Scientist: The target is a PTS EIIA type-4 domain-containing protein from Enterococcus, possibly just one domain of it. Its sequence is: MRAIILVGHGLGCIGMKESAEMILGKQDNLFAVPLQTEENITEYIEKLAAFCIKVKEDYSEILFLADIKGGTPAKAAALVSKQHQLPNSQLIMGYHLALVLSSCLDLQKNASGLIAETTPMIQEFSL

The starting design, an 87-residue minibinder, is: PTPEVMANVRARVDAMPPDAQDEFHRLLGEALAEDSARRSGGVRMEPPTTRAGALIQLAIAVRGHPRRAERIVDRVERRVRRRARRR

Backbone model:
């Protein structure tokens, strides 16, 4: 079973989880671990590590979705995955709602497949 | 009811041969885009052609009109099966 862990700055990832569940209904394998304003990187890494150590007890695979490439949440996810040898872990940087929805709907698709299918869903509609 | 409907549809499409799966997702995307246009006063969006796009649009439809969405799925599945027999 795959755990999907949203990481990002502030409450954005919590709101993203809520949006996905508005459409899909409750997703027991979808989690959000926010970087809060008052946390430094060390505190956030410790929080994320504690969370992931518990998650790996119930999940054989972890997919991280980070809000933005190169941010503290993405770096922390990469570091925690390596330090704690998280099972079958993948990290996608730069999530949007279509990516989160597809991640929940297609648990067998790998990171490159999820990216390929959902990036084109960011489109201009001519007004 | 959305998780149960989506799990059922995923199981049904995953049981198809790979070529039929691709055709199912394409035709489902087209059917859902047509239904959405009728329900949104004619605002037309380009139909999705991938599994991700089709399943996302299906989840949106199931949330709004679950029985109608299920009928669309059933119609598309029958069309895919009929075309497979003709090949």
């Amino acid at each position: 079973m795959r755990a999907i862990i949203l990481v990002g700055h502030g409450l954005g990832c919590i709101g993203m989880k809520e949006s996905a569940e508005m459409i899909l209904g409750k997703q027991d394998n979808l989690f959000a671990v926010p970087l809060q304003t008052e946390e430094n990187i060390t505190e956030y890494i410790e929080k994320l590590a504690a969370f992931c150590i518990k998650v790996k007890e119930d999940y054989s695979e972890i997919l991280f979705l980070a809000d933005i490439k190169g941010g503290t949440p993405a770096k922390a996810a990469a570091l925690v995955s390596k330090q704690h040898q998280l099972p079958n872990s993948q990290l996608i940087m730069g999530y949007h709602l279509a990516l989160v929805l597809s991640s929940c709907l297609d648990l067998q698709k790998n990171a490159s497949g999820l990216i390929a299918e959902t990036t084109p869903m960011i489109q201009e509609f001519s007004l | 009811p959305t998780p149960e409907v989506m799990a059922n549809v995923r199981a049904r499409v995953d049981a198809m041969p790979p070529d039929a799966q691709d055709e199912f997702h394409r035709l489902l995307g087209e059917a859902l885009a047509e239904d959405s246009a009728r329900r949104s006063g004619g605002v037309r969006m380009e139909p999705p052609t991938t599994r991700a796009g089709a399943l996302i649009q299906l989840a949106i439809a199931v949330r709004g009109h679950p029985r109608r969405a299920e009928r669309i799925v059933d119609r598309v599945e029958r069309r895919v099966r009929r075309r497979a027999r003709r090949r």

What is the site like?

Colleague: Mostly helical, mixing hydrophobic residues such as Leu24, Leu105 and Met121 with charged ones such as Asp106 and Glu117. All structures and effects here are computed predictions, judged at the interface, not measurements.

Scientist: The binder's Arg63, in helix 3, rests against the target's Met22 and hydrogen-bonds to its backbone. Is predicted binding better with arginine 63 to glutamate?

Colleague: No, worse, and the mutant has no reliable placement on the target. Glutamate probably cannot replace arginine as a donor to the backbone.

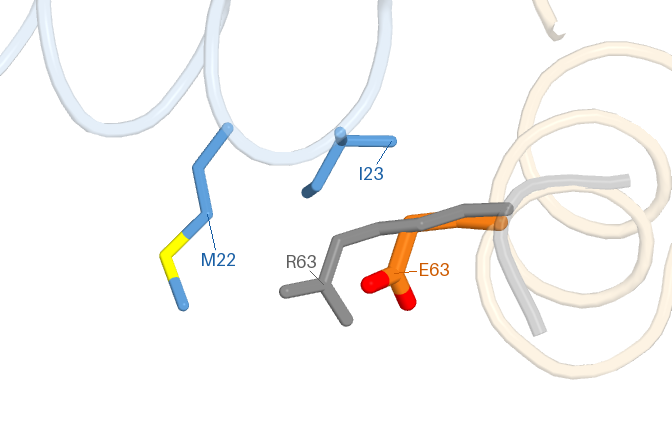
Arginine 63 to glutamate near Met22 and Ile23, with the old side chain gray, the new one orange and target residues blue. Dashes in these pictures mark polar contacts in a single prediction; the text goes by what most predictions agree on, which may be fewer bonds.

Scientist: The binder's loop residue Glu46 makes no lasting target contact. Is glutamate 46 to histidine predicted to be better, worse or equivalent?

Colleague: Equivalent. Histidine finds no steady partner either, so the starting design remains the running best.

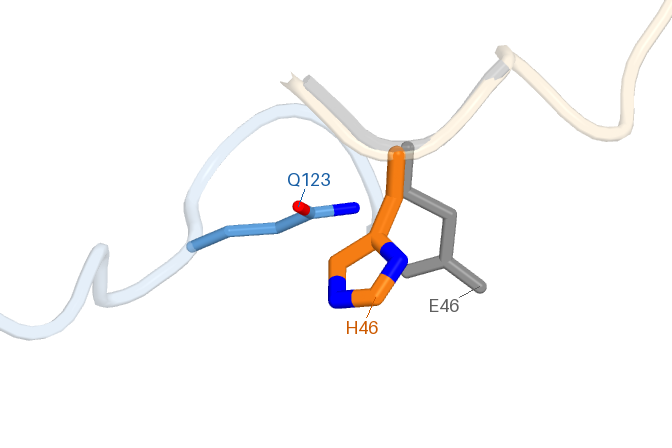
Glutamate 46 to histidine near the target's Gln123.

Scientist: The binder's Thr2 touches the target's Leu24, and its Arg51 forms a salt bridge with Asp106. Do threonine 2 to valine and arginine 51 to tyrosine together help, hurt or stay neutral?

Colleague: Neutral, by prediction. Val2 still touches Leu24. The salt bridge goes, but the binder's Tyr51 and Thr50 gain backbone-mediated hydrogen bonds with the target's Glu117, perhaps compensating.

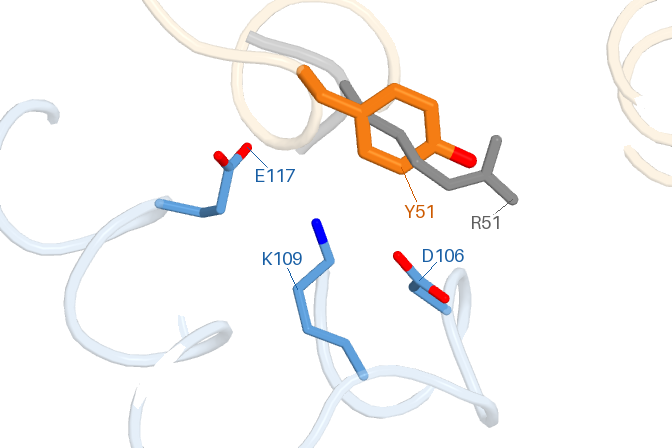
Arginine 51 to tyrosine near the target's Asp106, Lys109 and Glu117.

Scientist: The binder's Ala52, in helix 3, touches the target's Glu117 and bonds to it through its backbone. Which way would alanine 52 to histidine move predicted binding?

Colleague: Upward, making this mutant the running best. His52 keeps those contacts, reaches Ser102, Asp106 and Lys109, and hydrogen-bonds to Asp106. The binder's Thr50 and Arg51 also gain bonds to Glu117. The ring likely fills a polar hollow that alanine leaves empty.

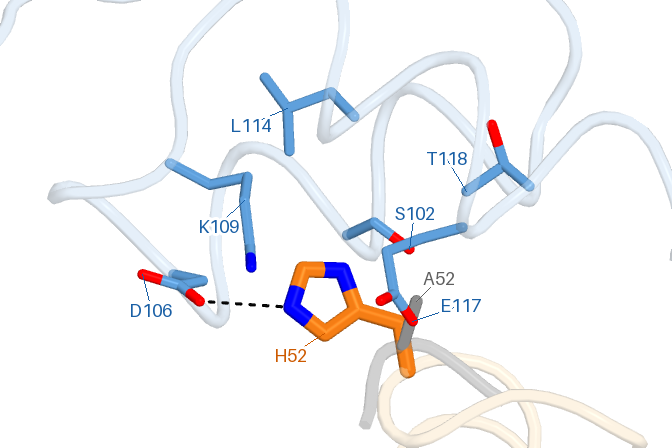
Alanine 52 to histidine among the target's Ser102, Asp106, Lys109 and Glu117.

Scientist: The binder's Leu55, in the same helix, only grazes the target's Leu105. Is leucine 55 to alanine expected to at least match the running best?

Colleague: No, it falls short. Alanine grazes Leu105 too, and the binder's Arg51 loses its salt bridge. Direct contacts explain little; leucine may support the binder's own shape.

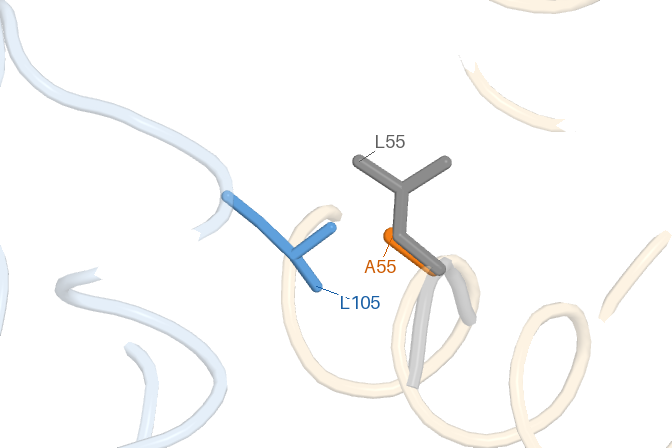
Leucine 55 to alanine beside the target's Leu105.

Scientist: The binder's His52 sits among Ser102, Asp106, Lys109 and Glu117. Does histidine 52 to lysine improve predicted binding?

Colleague: No, it is far worse, with no dependable docked position. Despite the target's two acids nearby, a long, flexible, charged chain seems a poor substitute for a compact ring.

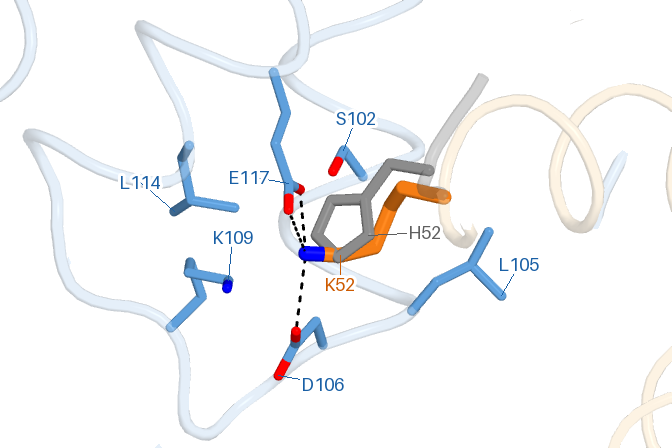
Histidine 52 to lysine among the target's Ser102, Asp106, Lys109 and Glu117.

Scientist: The binder's loop residue Thr50 hydrogen-bonds to the side chain and backbone of the target's Glu117, while Leu55 brushes Leu105. How do the predictions rate threonine 50 to valine with leucine 55 to glutamine?

Colleague: A far worse binder. Valine still touches Glu117 but, lacking a hydroxyl, loses the bonds. Gln55 only brushes Leu105, and Arg51's salt bridge disappears again. Either change, or both, could be responsible.

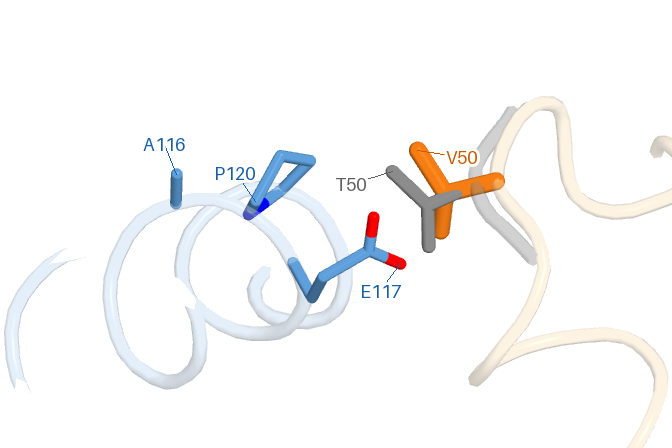
Threonine 50 to valine near the target's Ala116, Glu117 and Pro120.

Scientist: The binder's Pro3, in helix 1, leans on the target's Leu24. Does proline 3 to methionine help, hurt or make no predicted difference?

Colleague: It helps, and joins His52 in the running best. Met3 touches both Leu24 and Leu105, its long nonpolar chain apparently spanning them. The binder's Met6 regains contact with Leu105, and Thr2 and Arg63 engage Ile23, though Thr50 loses its bond to Glu117's side chain.

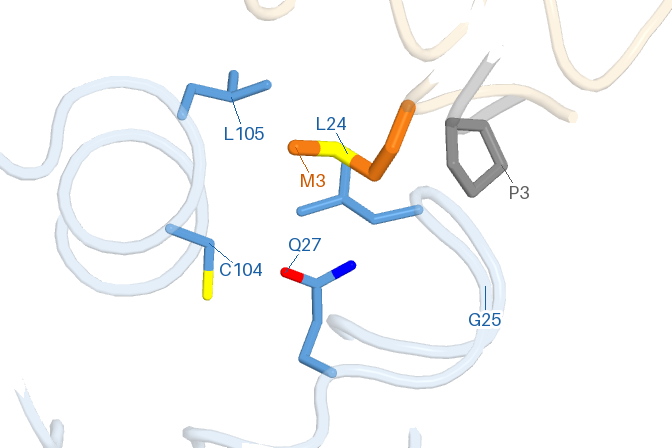
Proline 3 to methionine near the target's Leu24, Cys104 and Leu105.

Scientist: The binder's Arg51, in helix 3, pairs with Asp106, lies near the like-charged Lys109 and bonds to Glu117 through its backbone. Where does arginine 51 to lysine move predicted binding?

Colleague: It stays put. Only the backbone bond survives, suggesting the salt bridge adds little overall.

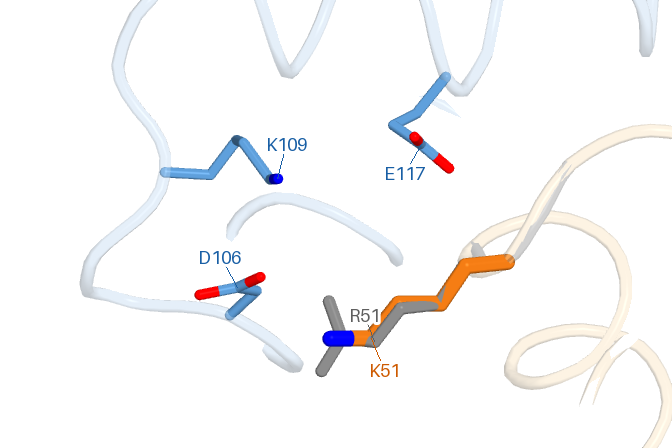
Arginine 51 to lysine near the target's Asp106, Lys109 and Glu117.

Scientist: In the running best, the binder's His52 hydrogen-bonds to both Ser102 and Asp106. I need something at least as good. Does histidine 52 to tyrosine clear that bar?

Colleague: No, it is predicted to fall far short. Tyrosine touches the same residues and bonds to Asp106, but the Ser102 bond and Arg51's salt bridge vanish. The larger ring may fit poorly, though the similar contacts hardly explain so large a drop.

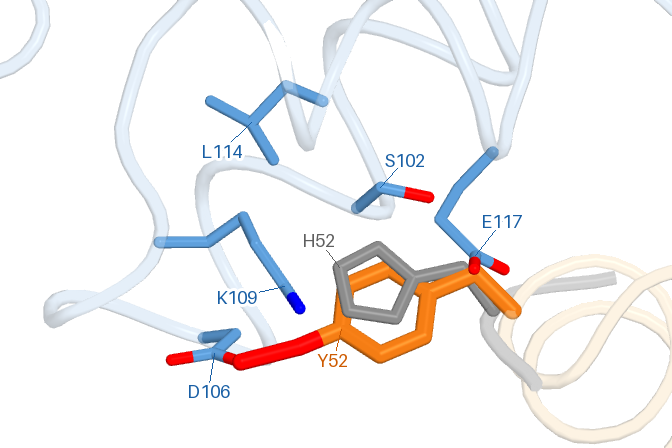
Histidine 52 to tyrosine among the target's Ser102, Asp106, Lys109 and Glu117.

Scientist: Arginine 51 to glutamate reverses the binder's charge facing Asp106. Is binding predicted to improve?

Colleague: No, it is about the same, even with Glu51 near the negative Asp106 and Glu117. The backbone bond to Glu117 persists, and probably matters more than the side chain.

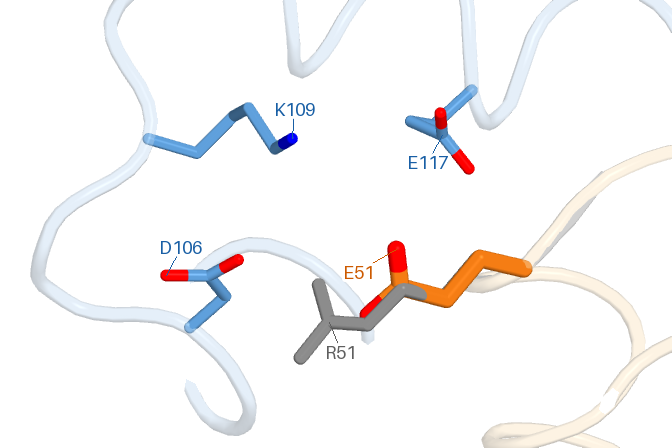
Arginine 51 to glutamate near the target's Asp106, Lys109 and Glu117.

Scientist: And histidine 52 to arginine, replacing the binder's ring that bonds to Ser102 and Asp106: better, worse or equivalent?

Colleague: A far worse binder by prediction, with no trustworthy placement. Like lysine, arginine may be too long for the space, and its charge unwelcome beside the target's Lys109.

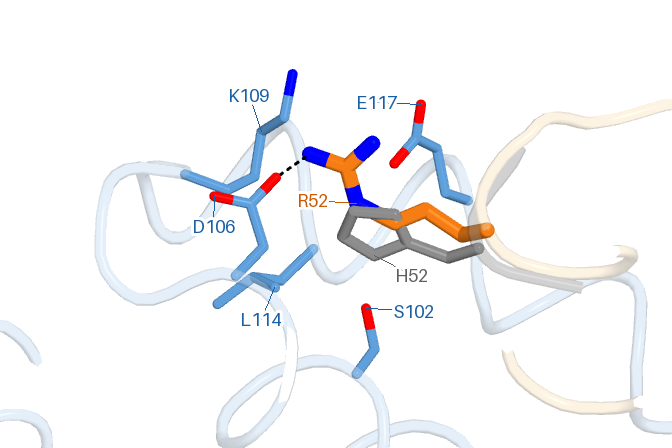
Histidine 52 to arginine among the target's Ser102, Asp106, Lys109 and Glu117.

Scientist: Neither the binder's Glu46, in the loop, nor its Gln57, in helix 3, holds a steady target contact. Rate glutamate 46 to proline with glutamine 57 to leucine.

Colleague: The pair is predicted to help, and both enter the running best. Pro46 nestles against the target's Gln123 and Phe125, while Leu57 has no steady target contact. Proline may stiffen the loop and leucine may stabilize the binder, but their contributions cannot be separated.

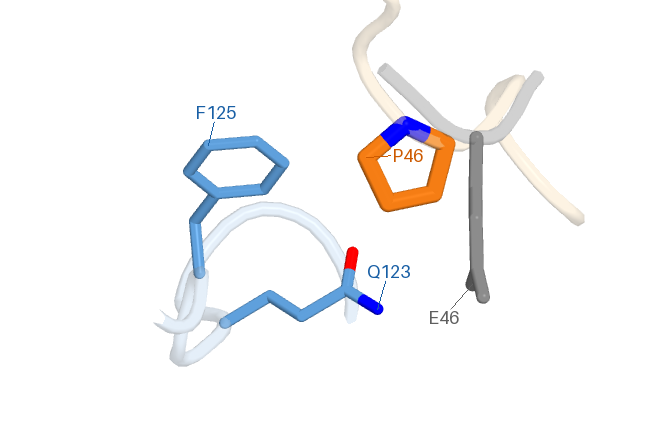
Glutamate 46 to proline beside the target's Gln123 and Phe125.

Scientist: The binder's Met3 spans the target's Leu24 and Leu105. In what direction, if any, does methionine 3 to asparagine shift predicted binding?

Colleague: Downward. Asn3 hydrogen-bonds to the target's Gln27 and the backbone of Lys26, but leaves both leucines. The binder's Arg63 also loses Ile23, and Arg10 a salt bridge with Asp106. Polar bonds apparently cannot repay the lost hydrophobic packing.

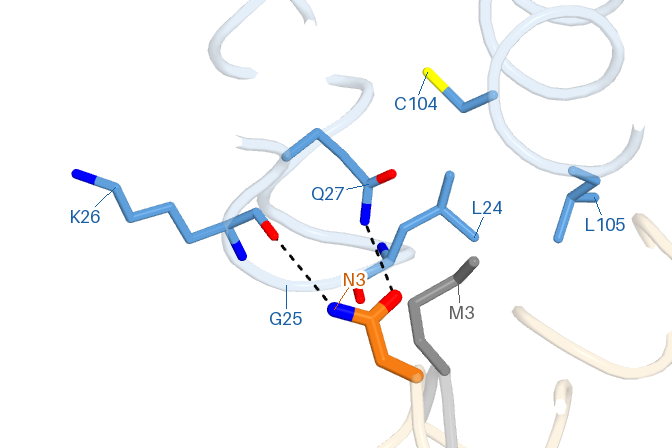
Methionine 3 to asparagine near the target's Leu24, Lys26, Gln27 and Leu105.

Scientist: The binder's Pro1 has no steady target contact, while Met3 touches both leucines. Is proline 1 to methionine with methionine 3 to alanine expected to equal the running best?

Colleague: No, it falls short. Met1 finds no stable partner, Ala3 scarcely reaches Leu24, and Arg63 again loses Ile23. Shortening residue 3 is the likelier cause, though this mutant does not isolate it.

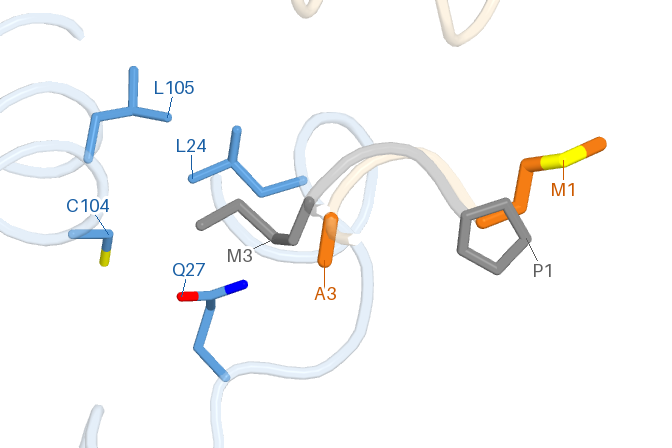
Methionine 3 to alanine, paired with proline 1 to methionine, near the target's Leu24 and Leu105.

Scientist: The binder's loop residue Met45 lies against the target's Phe125. Is predicted binding better with methionine 45 to phenylalanine?

Colleague: No, about the same, so methionine stays. Phe45 also lies against Phe125, suggesting either hydrophobic side chain serves. Arg10's salt bridge is lost at no evident cost.

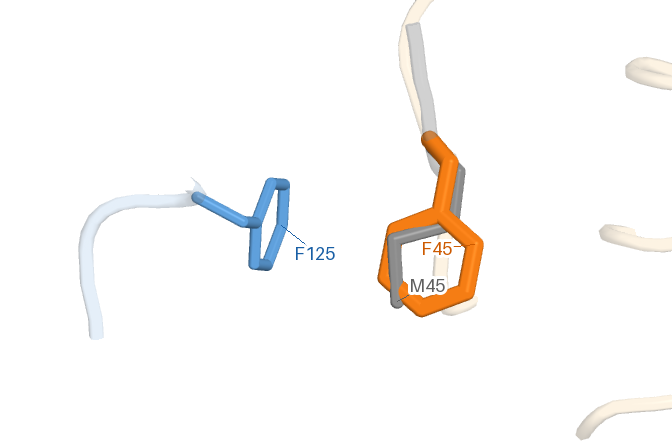
Methionine 45 to phenylalanine beside the target's Phe125.

Scientist: Which design is best overall?

Colleague: The one carrying proline 3 to methionine, glutamate 46 to proline, alanine 52 to histidine and glutamine 57 to leucine. It is predicted to bind far better than the start, with a confidently modelled interface. Its sequence is: PTMEVMANVRARVDAMPPDAQDEFHRLLGEALAEDSARRSGGVRMPPPTTRHGALILLAIAVRGHPRRAERIVDRVERRVRRRARRR

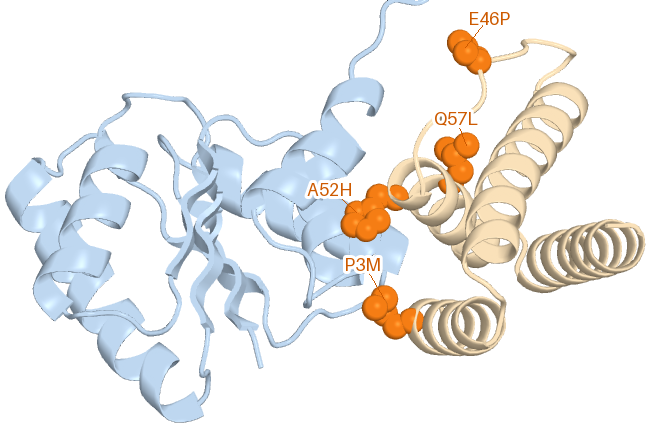
The final complex, with the target pale blue, the binder pale orange and side chains that differ from the start as orange spheres.

Scientist: What does this target want from a binder?

Colleague: The predictions favor histidine at binder position 52, bonding to the target's Ser102 and Asp106, and a long hydrophobic residue at 3, covering Leu24 and Leu105. They favor keeping Arg63 against the backbone of Met22, keeping Leu55, and adding Pro46 and Leu57 together. Thr50 bonds to Glu117 and seems worth retaining, though it is never changed alone. Ile56 covers the target's Ala98, Leu101 and Met121 but goes untested. Position 51 tolerates either charge, and 45 takes methionine or phenylalanine.

The predictions argue against lysine, arginine or tyrosine at 52, glutamate at 63, alanine at 55, and a polar or probably a tiny residue at 3.